Editing a nanobody against a Sen15 domain-containing protein

The target was a tRNA-splicing endonuclease subunit Sen15 domain-containing protein from Cantharellales.

Target sequence: MEGHPCVRDPLLELCIAHHVSYKYNDLQTVCARYPKHAQSLFQTYNDMIYVQQWVDVNVVEIAELSRAIVTGRKAADEPMRIVVPCSLSENLSIKWLNDVFQNCSPIPNEIWIGIVGDDSSMVYYKLSKGIVKPPM

Starting nanobody, numbered sequentially rather than by an antibody scheme: QVQLQESGGGLVQSGGSLRLSCAASRNLYLFPLMGWYRQAPGNQRELVASIDFFGKTEYVDSVKGRFTISRDIAENTVYLQMNSLNPEDTAVYYCKGTRYKGEGTVDYWGKGTQVTVSS

All structures and outcomes were computed rather than measured, with each effect judged by comparing predicted interfaces.

1. When the binder underwent R to Y at position 26, in CDR1, its complex with the target was predicted to form about as readily. R26 had hydrogen-bonded to the target's S120 and to the backbone of its D119, whereas the tyrosine found no lasting partner. Those bonds apparently contributed little. The starting design remained the parent, the best design so far.

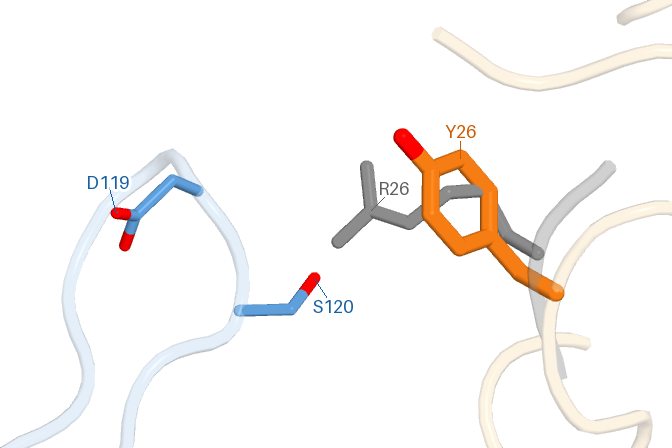
R to Y at position 26 near target D119 and S120, with the old side chain in gray, the new one in orange and target residues in blue. Each close-up shows one of several predicted models, with close polar atoms joined by dashes; the discussion ignores those that don't recur across predictions.

2. As a result of Y to W at position 100, in CDR3, predicted affinity decreased. Y100 had rested against C31, A38, Q39 and F42, a largely nonpolar patch on the target's helices, and the tryptophan mutant could not be placed reliably. The larger double ring may have been a poorer fit for that patch. The parent was kept.

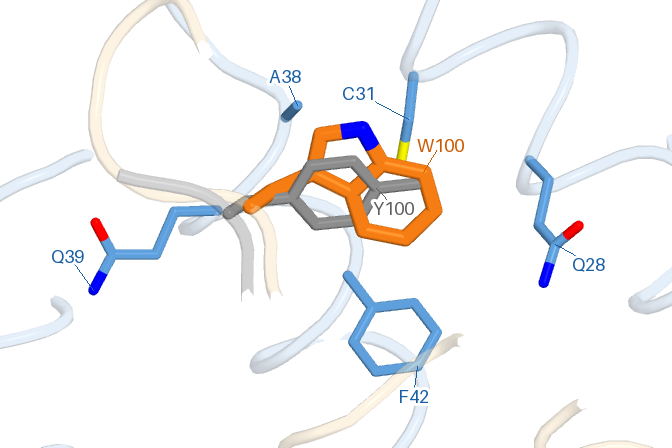
Y to W at position 100, with target C31, A38, Q39 and F42.

3. Going by the prediction, Y to I at position 100 probably left the binder holding the target far less tightly. Tyrosine's contacts with target C31, A38, Q39 and F42 gave way to an uncertain arrangement. Isoleucine is hydrophobic but short and branched, which suggested that nonpolar character alone was insufficient here. Y100 stayed.

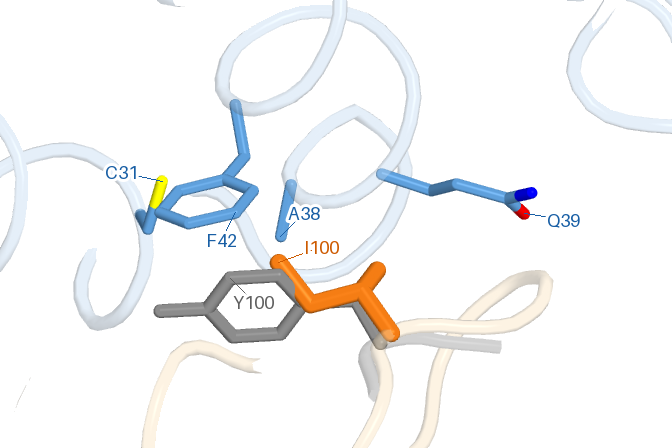
Y to I at position 100, overlaid on the parent's pose, with target C31, A38, Q39 and F42.

4. The CDR1 edit L to Y at position 30 seemed to diminish predicted affinity. Leucine had lain against the target's Q43 and S120, while the mutant had no dependable placement. A bulky ring may have been hard to accommodate beside these polar residues, and the edit was dropped.

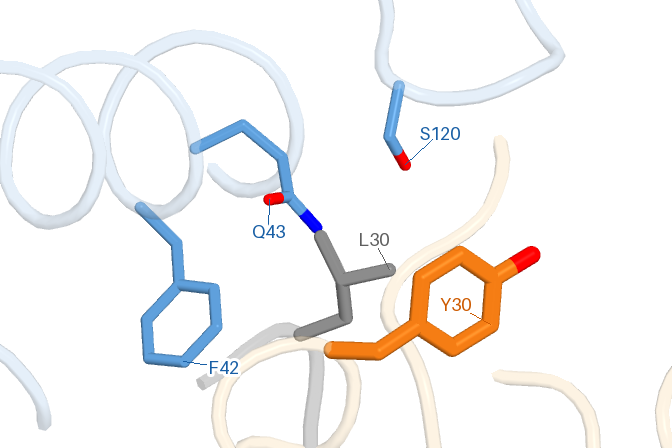
L to Y at position 30, with target F42, Q43 and S120.

5. Here is what Y to Q at position 29 and Y to N at position 100 did together: they sharply lowered predicted affinity. In CDR1, Y29 had touched the target's N46, Y50 and V51 and made a backbone hydrogen bond to N46, while Y100 had covered the patch around target F42. With amides replacing both rings, the binding geometry became uncertain. Lost aromatic packing was a plausible cause, though neither edit's share could be separated. Both were discarded.

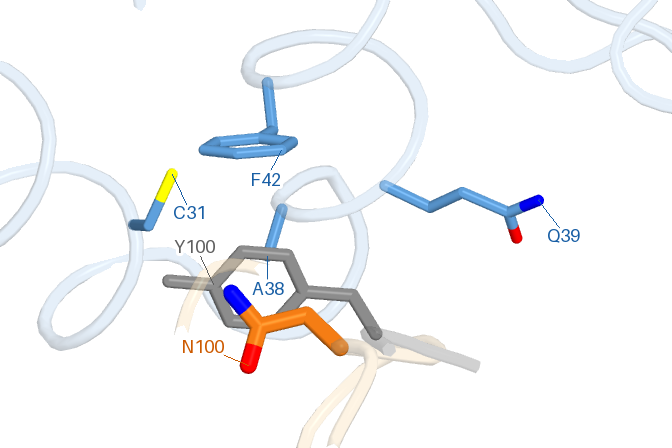
Y to N at position 100, overlaid on the parent's pose, with target C31, A38, Q39 and F42.

6. The predicted affinity of the mutant carrying F to V at position 54 and E to Y at position 103 came out far ahead of the parent's. In CDR2, F54 had touched the target's Y24, L27 and Q28. Valine kept only Y24, which the binder's neighbouring F53 now reached too. In CDR3, tyrosine lay against the target's loop residue K36, as glutamate had. The smaller valine may have let F53 settle in, and a ring may have suited lysine's long hydrocarbon stem, but neither edit could be credited alone. This mutant became the parent.

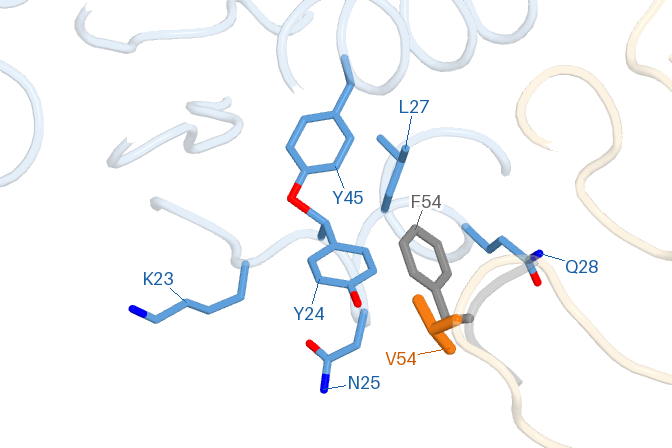
F to V at position 54, with target Y24, N25, L27 and Q28.

7. When the new parent underwent Y to S at position 100 and K to S at position 101, its complex was predicted to form far less readily. Y100 had fitted against target C31, A38, Q39 and F42, whereas K101 had only grazed Q39. The mutant could not be positioned with confidence. Losing the ring was the likelier cause, although the pair did not isolate it. Neither edit was kept.

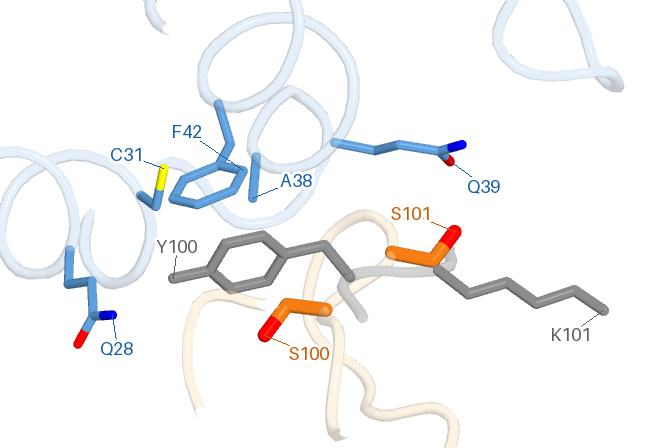
Y to S at position 100 and K to S at position 101, overlaid on the parent's pose, with target C31, A38, Q39 and F42.

8. After F to Y at position 53, in CDR2, predicted affinity roughly held. The ring still met the target's L27, Q28 and F42, and the tyrosine added a hydrogen bond to the backbone of L27. However, its contact with target Y24 disappeared, as did the bond from binder R26 to the backbone of target D119. Gains and losses may have cancelled, and the parent retained F53.

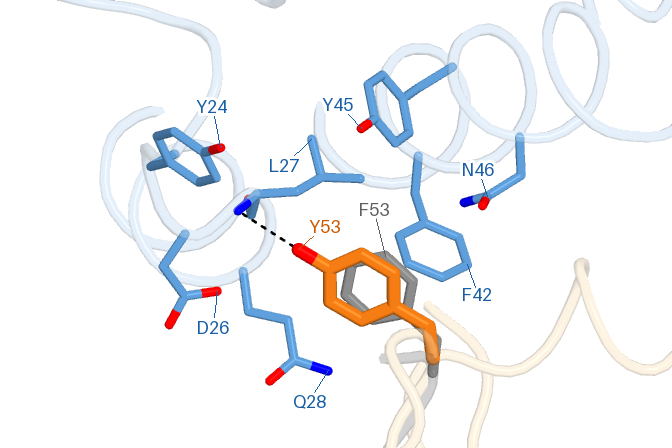
F to Y at position 53, with target Y24, L27, Q28 and F42.

9. In the model, V to Y at position 54 probably left the binder attached less tightly. Valine had sat against target Y24, but tyrosine merely brushed target L27, and the binder's F53 lost Y24 as well. This supported the idea that a large ring at position 54 kept its neighbour from a useful contact. V54 stayed.

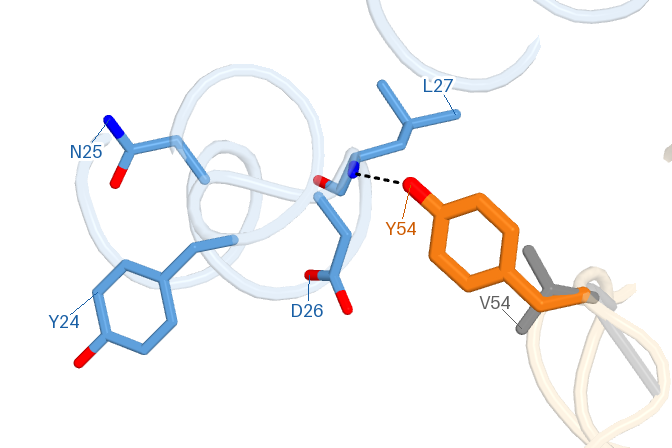
V to Y at position 54, with target Y24, N25, D26 and L27.

10. The edit L to N at position 30 seemed to enhance predicted affinity. Leucine in this parent and asparagine in the mutant both rested on target Q43, so the contacts did not explain the gain. A compact amide may have suited the polar surroundings better, though no new hydrogen bond appeared. N30 was carried forward.

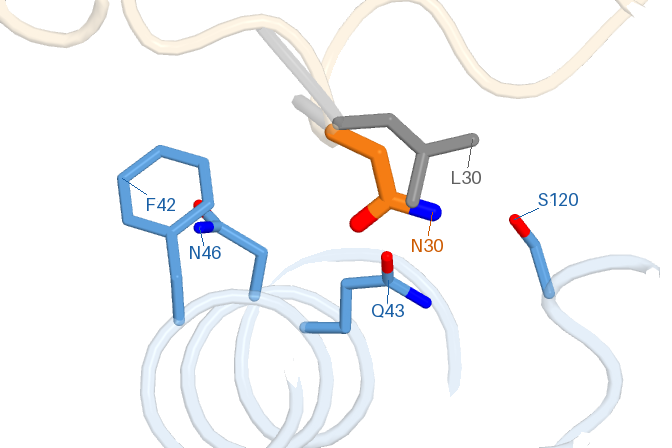
L to N at position 30, with target F42, Q43, N46 and S120.

11. Here is what Y to F at position 100 did to this binder: it greatly lowered predicted affinity. Only a hydroxyl was removed, yet the fit against target C31, A38, Q39 and F42 could no longer be modelled reliably. The hydroxyl's reach or polarity apparently mattered, but Y100 had shown no hydrogen bond to the target, so the contacts left the size of the loss unexplained. The parent stood.

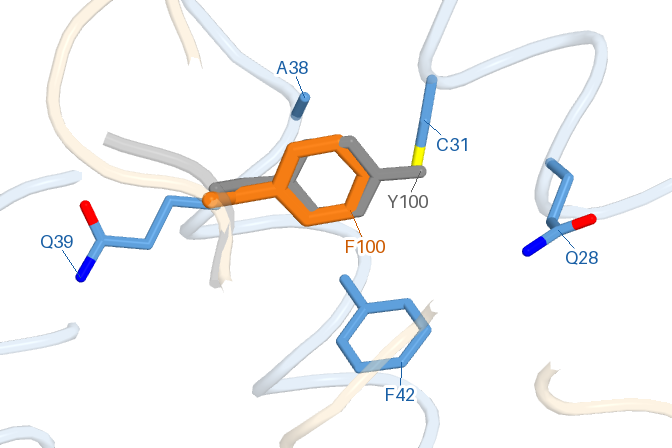
Y to F at position 100, with target C31, A38, Q39 and F42.

12. Set against the parent, the mutant with Y to V at position 100 and Y to R at position 103 came out far behind in predicted affinity. Y100 had occupied the target's helical patch and Y103 had leaned on its loop at P35 and K36, but the mutant had no well-defined placement. Valine may have been too short, and arginine may have been repelled by the lysine. The two effects could not be told apart, and both tyrosines stayed.

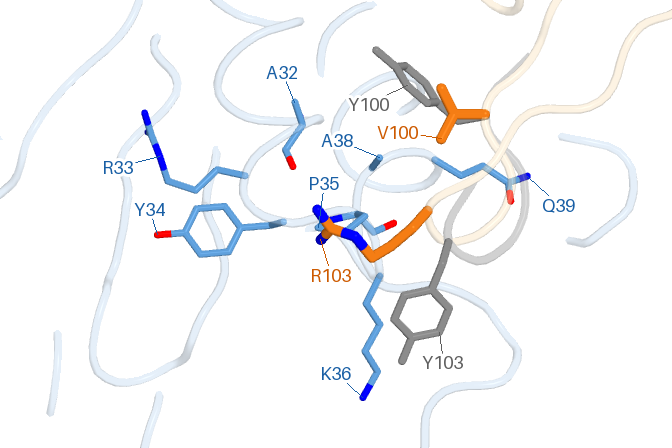
Y to V at position 100 and Y to R at position 103, overlaid on the parent's pose, with target P35, K36, A38 and Q39.

13. When the binder underwent P to D at position 32, in CDR1, its complex was expected to form far less readily. Proline had pressed against the ring of target F42, while the aspartate mutant's position was unresolved. Burying a carboxylate against a nonpolar ring strips it of water without supplying a partner, which plausibly accounted for the loss. The edit was dropped.

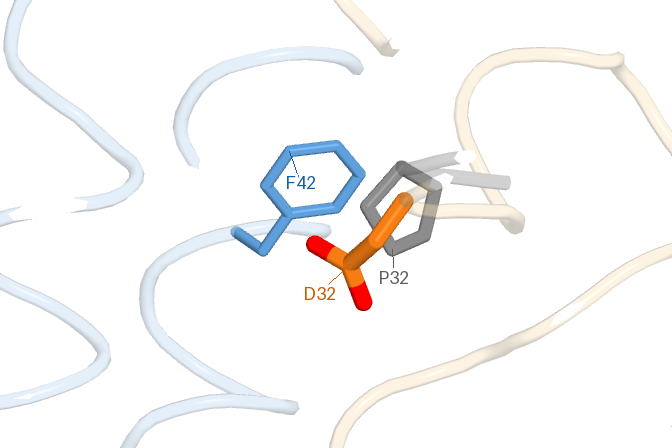
P to D at position 32, overlaid on the parent's pose, with target F42.

14. As a result of Y to D at position 100, predicted affinity fell steeply. No trustworthy arrangement replaced tyrosine's packing against target C31, A38, Q39 and F42. Aspartate presumably covered too little of this patch and brought a charge that none of those residues could balance. The parent was unchanged.

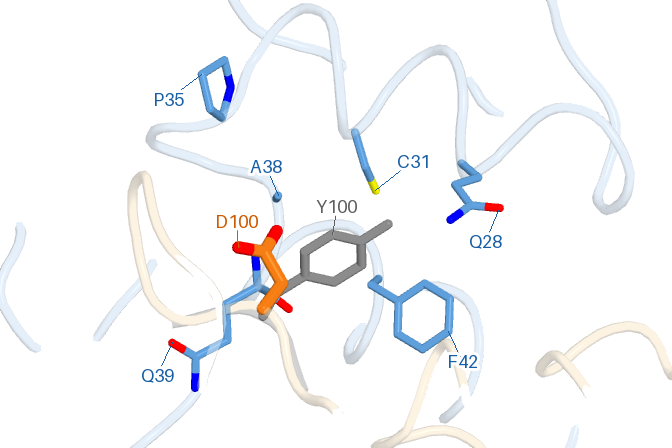
Y to D at position 100, overlaid on the parent's pose, with target C31, A38, Q39 and F42.

15. By the prediction, Y to K at position 100 probably left the binder gripping the target far less tightly. The ring's contacts with the same patch again gave way to an uncertain placement. Lysine offered length and the opposite charge to aspartate but no flat face, suggesting that neither kind of charge could substitute for tyrosine's fit. Y100 was retained.

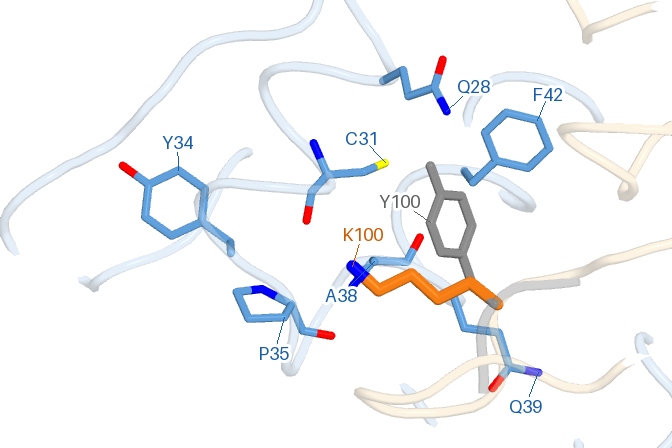
Y to K at position 100, overlaid on the parent's pose, with target C31, A38, Q39 and F42.

16. Together, F to L at position 53 and R to Q at position 99 seemed to diminish predicted affinity severely. F53 had spanned the target's Y24, L27, Q28 and F42, and R99, in CDR3, had hydrogen-bonded to its strand residue S120. The mutant yielded no convincing bound structure. Leucine may have covered less surface and glutamine may have fallen short of the serine, but either edit could have dominated. Neither was kept.

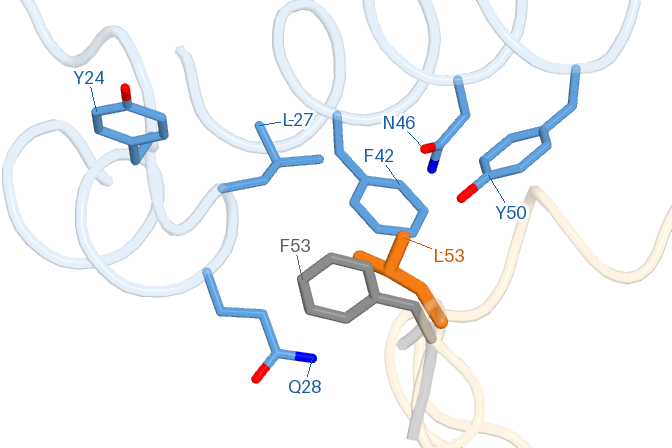
F to L at position 53, with target Y24, L27, Q28 and F42.

17. Here is what P to V at position 32 did to this binder: it raised predicted affinity. Valine touched target F42 just as proline had, so no new partner accounted for the gain. Its branched, nonpolar side chain may have fitted the ring more closely, or removing proline may have let CDR1 relax. This mutant became the parent.

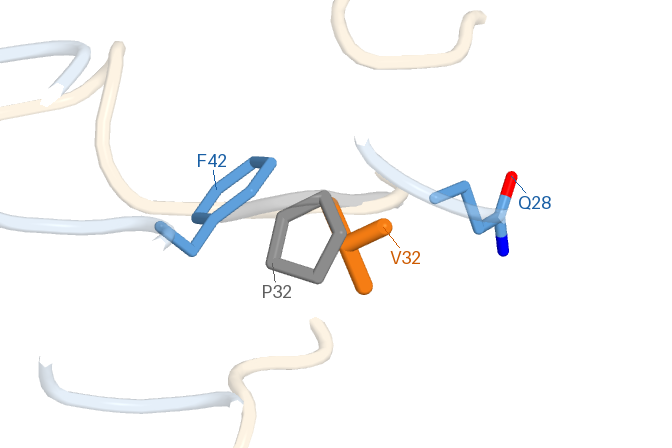
P to V at position 32, with target Q28 and F42.

18. The predicted affinity of the mutant with V to E at position 32 came out far behind the parent's. Valine had nestled against target F42, whereas the glutamate mutant could not be reliably placed. As with aspartate, a negative charge seemed poorly suited to this aromatic surface, even on a longer side chain. V32 stayed.

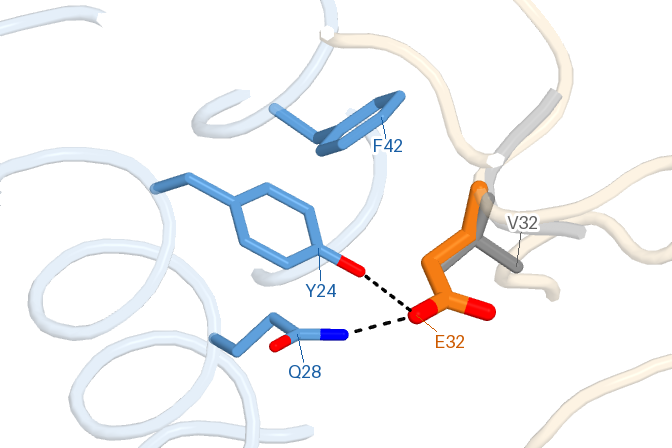
V to E at position 32, with target Y24, Q28 and F42.

The best design overall was mutant 17, which combined L to N at position 30, P to V at position 32, F to V at position 54 and E to Y at position 103. It was predicted to bind far better than the starting nanobody, and its interface was modelled with confidence.

Final sequence: QVQLQESGGGLVQSGGSLRLSCAASRNLYNFVLMGWYRQAPGNQRELVASIDFVGKTEYVDSVKGRFTISRDIAENTVYLQMNSLNPEDTAVYYCKGTRYKGYGTVDYWGKGTQVTVSS

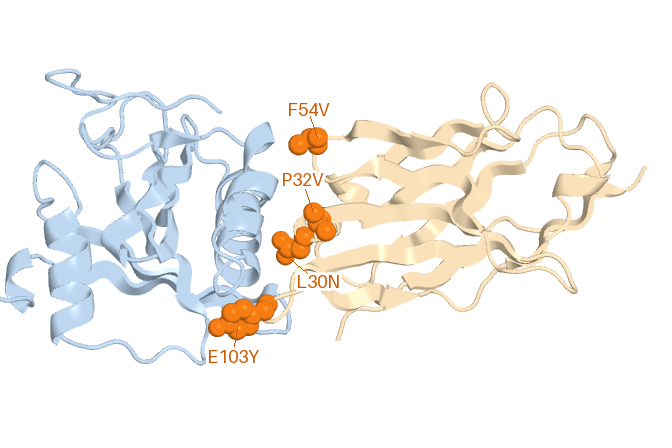
The whole final complex, with the target in pale blue, the binder in pale orange and the side chains that differ from the start as orange spheres.

The predictions favored a binder that surrounded the target's F42 with side chains from all three CDRs. Position 100 needed tyrosine against target C31, A38, Q39 and F42, and every replacement tried did worse, including phenylalanine and tryptophan. Position 32 called for a small nonpolar residue, with valine ahead of proline. Position 53 accepted either phenylalanine or tyrosine against target L27, Q28 and F42.

Around that core, the predictions favored asparagine at position 30 beside target Q43, and valine at position 54 beside target Y24 and N25. The binder's Y103 lay against target P35 and K36, its Y29 against N46, Y50 and V51, and its R99 bonded to S120. These three looked worth keeping, although they were changed only in paired edits. The binder's framework residue I73 touched target Y50 but was never tested, and the hydrogen bonds from R26 appeared dispensable in the starting design.

The changes the predictions disfavored were replacing Y100, placing an acidic residue at position 32, and putting a bulky ring such as tyrosine's at position 30 or 54.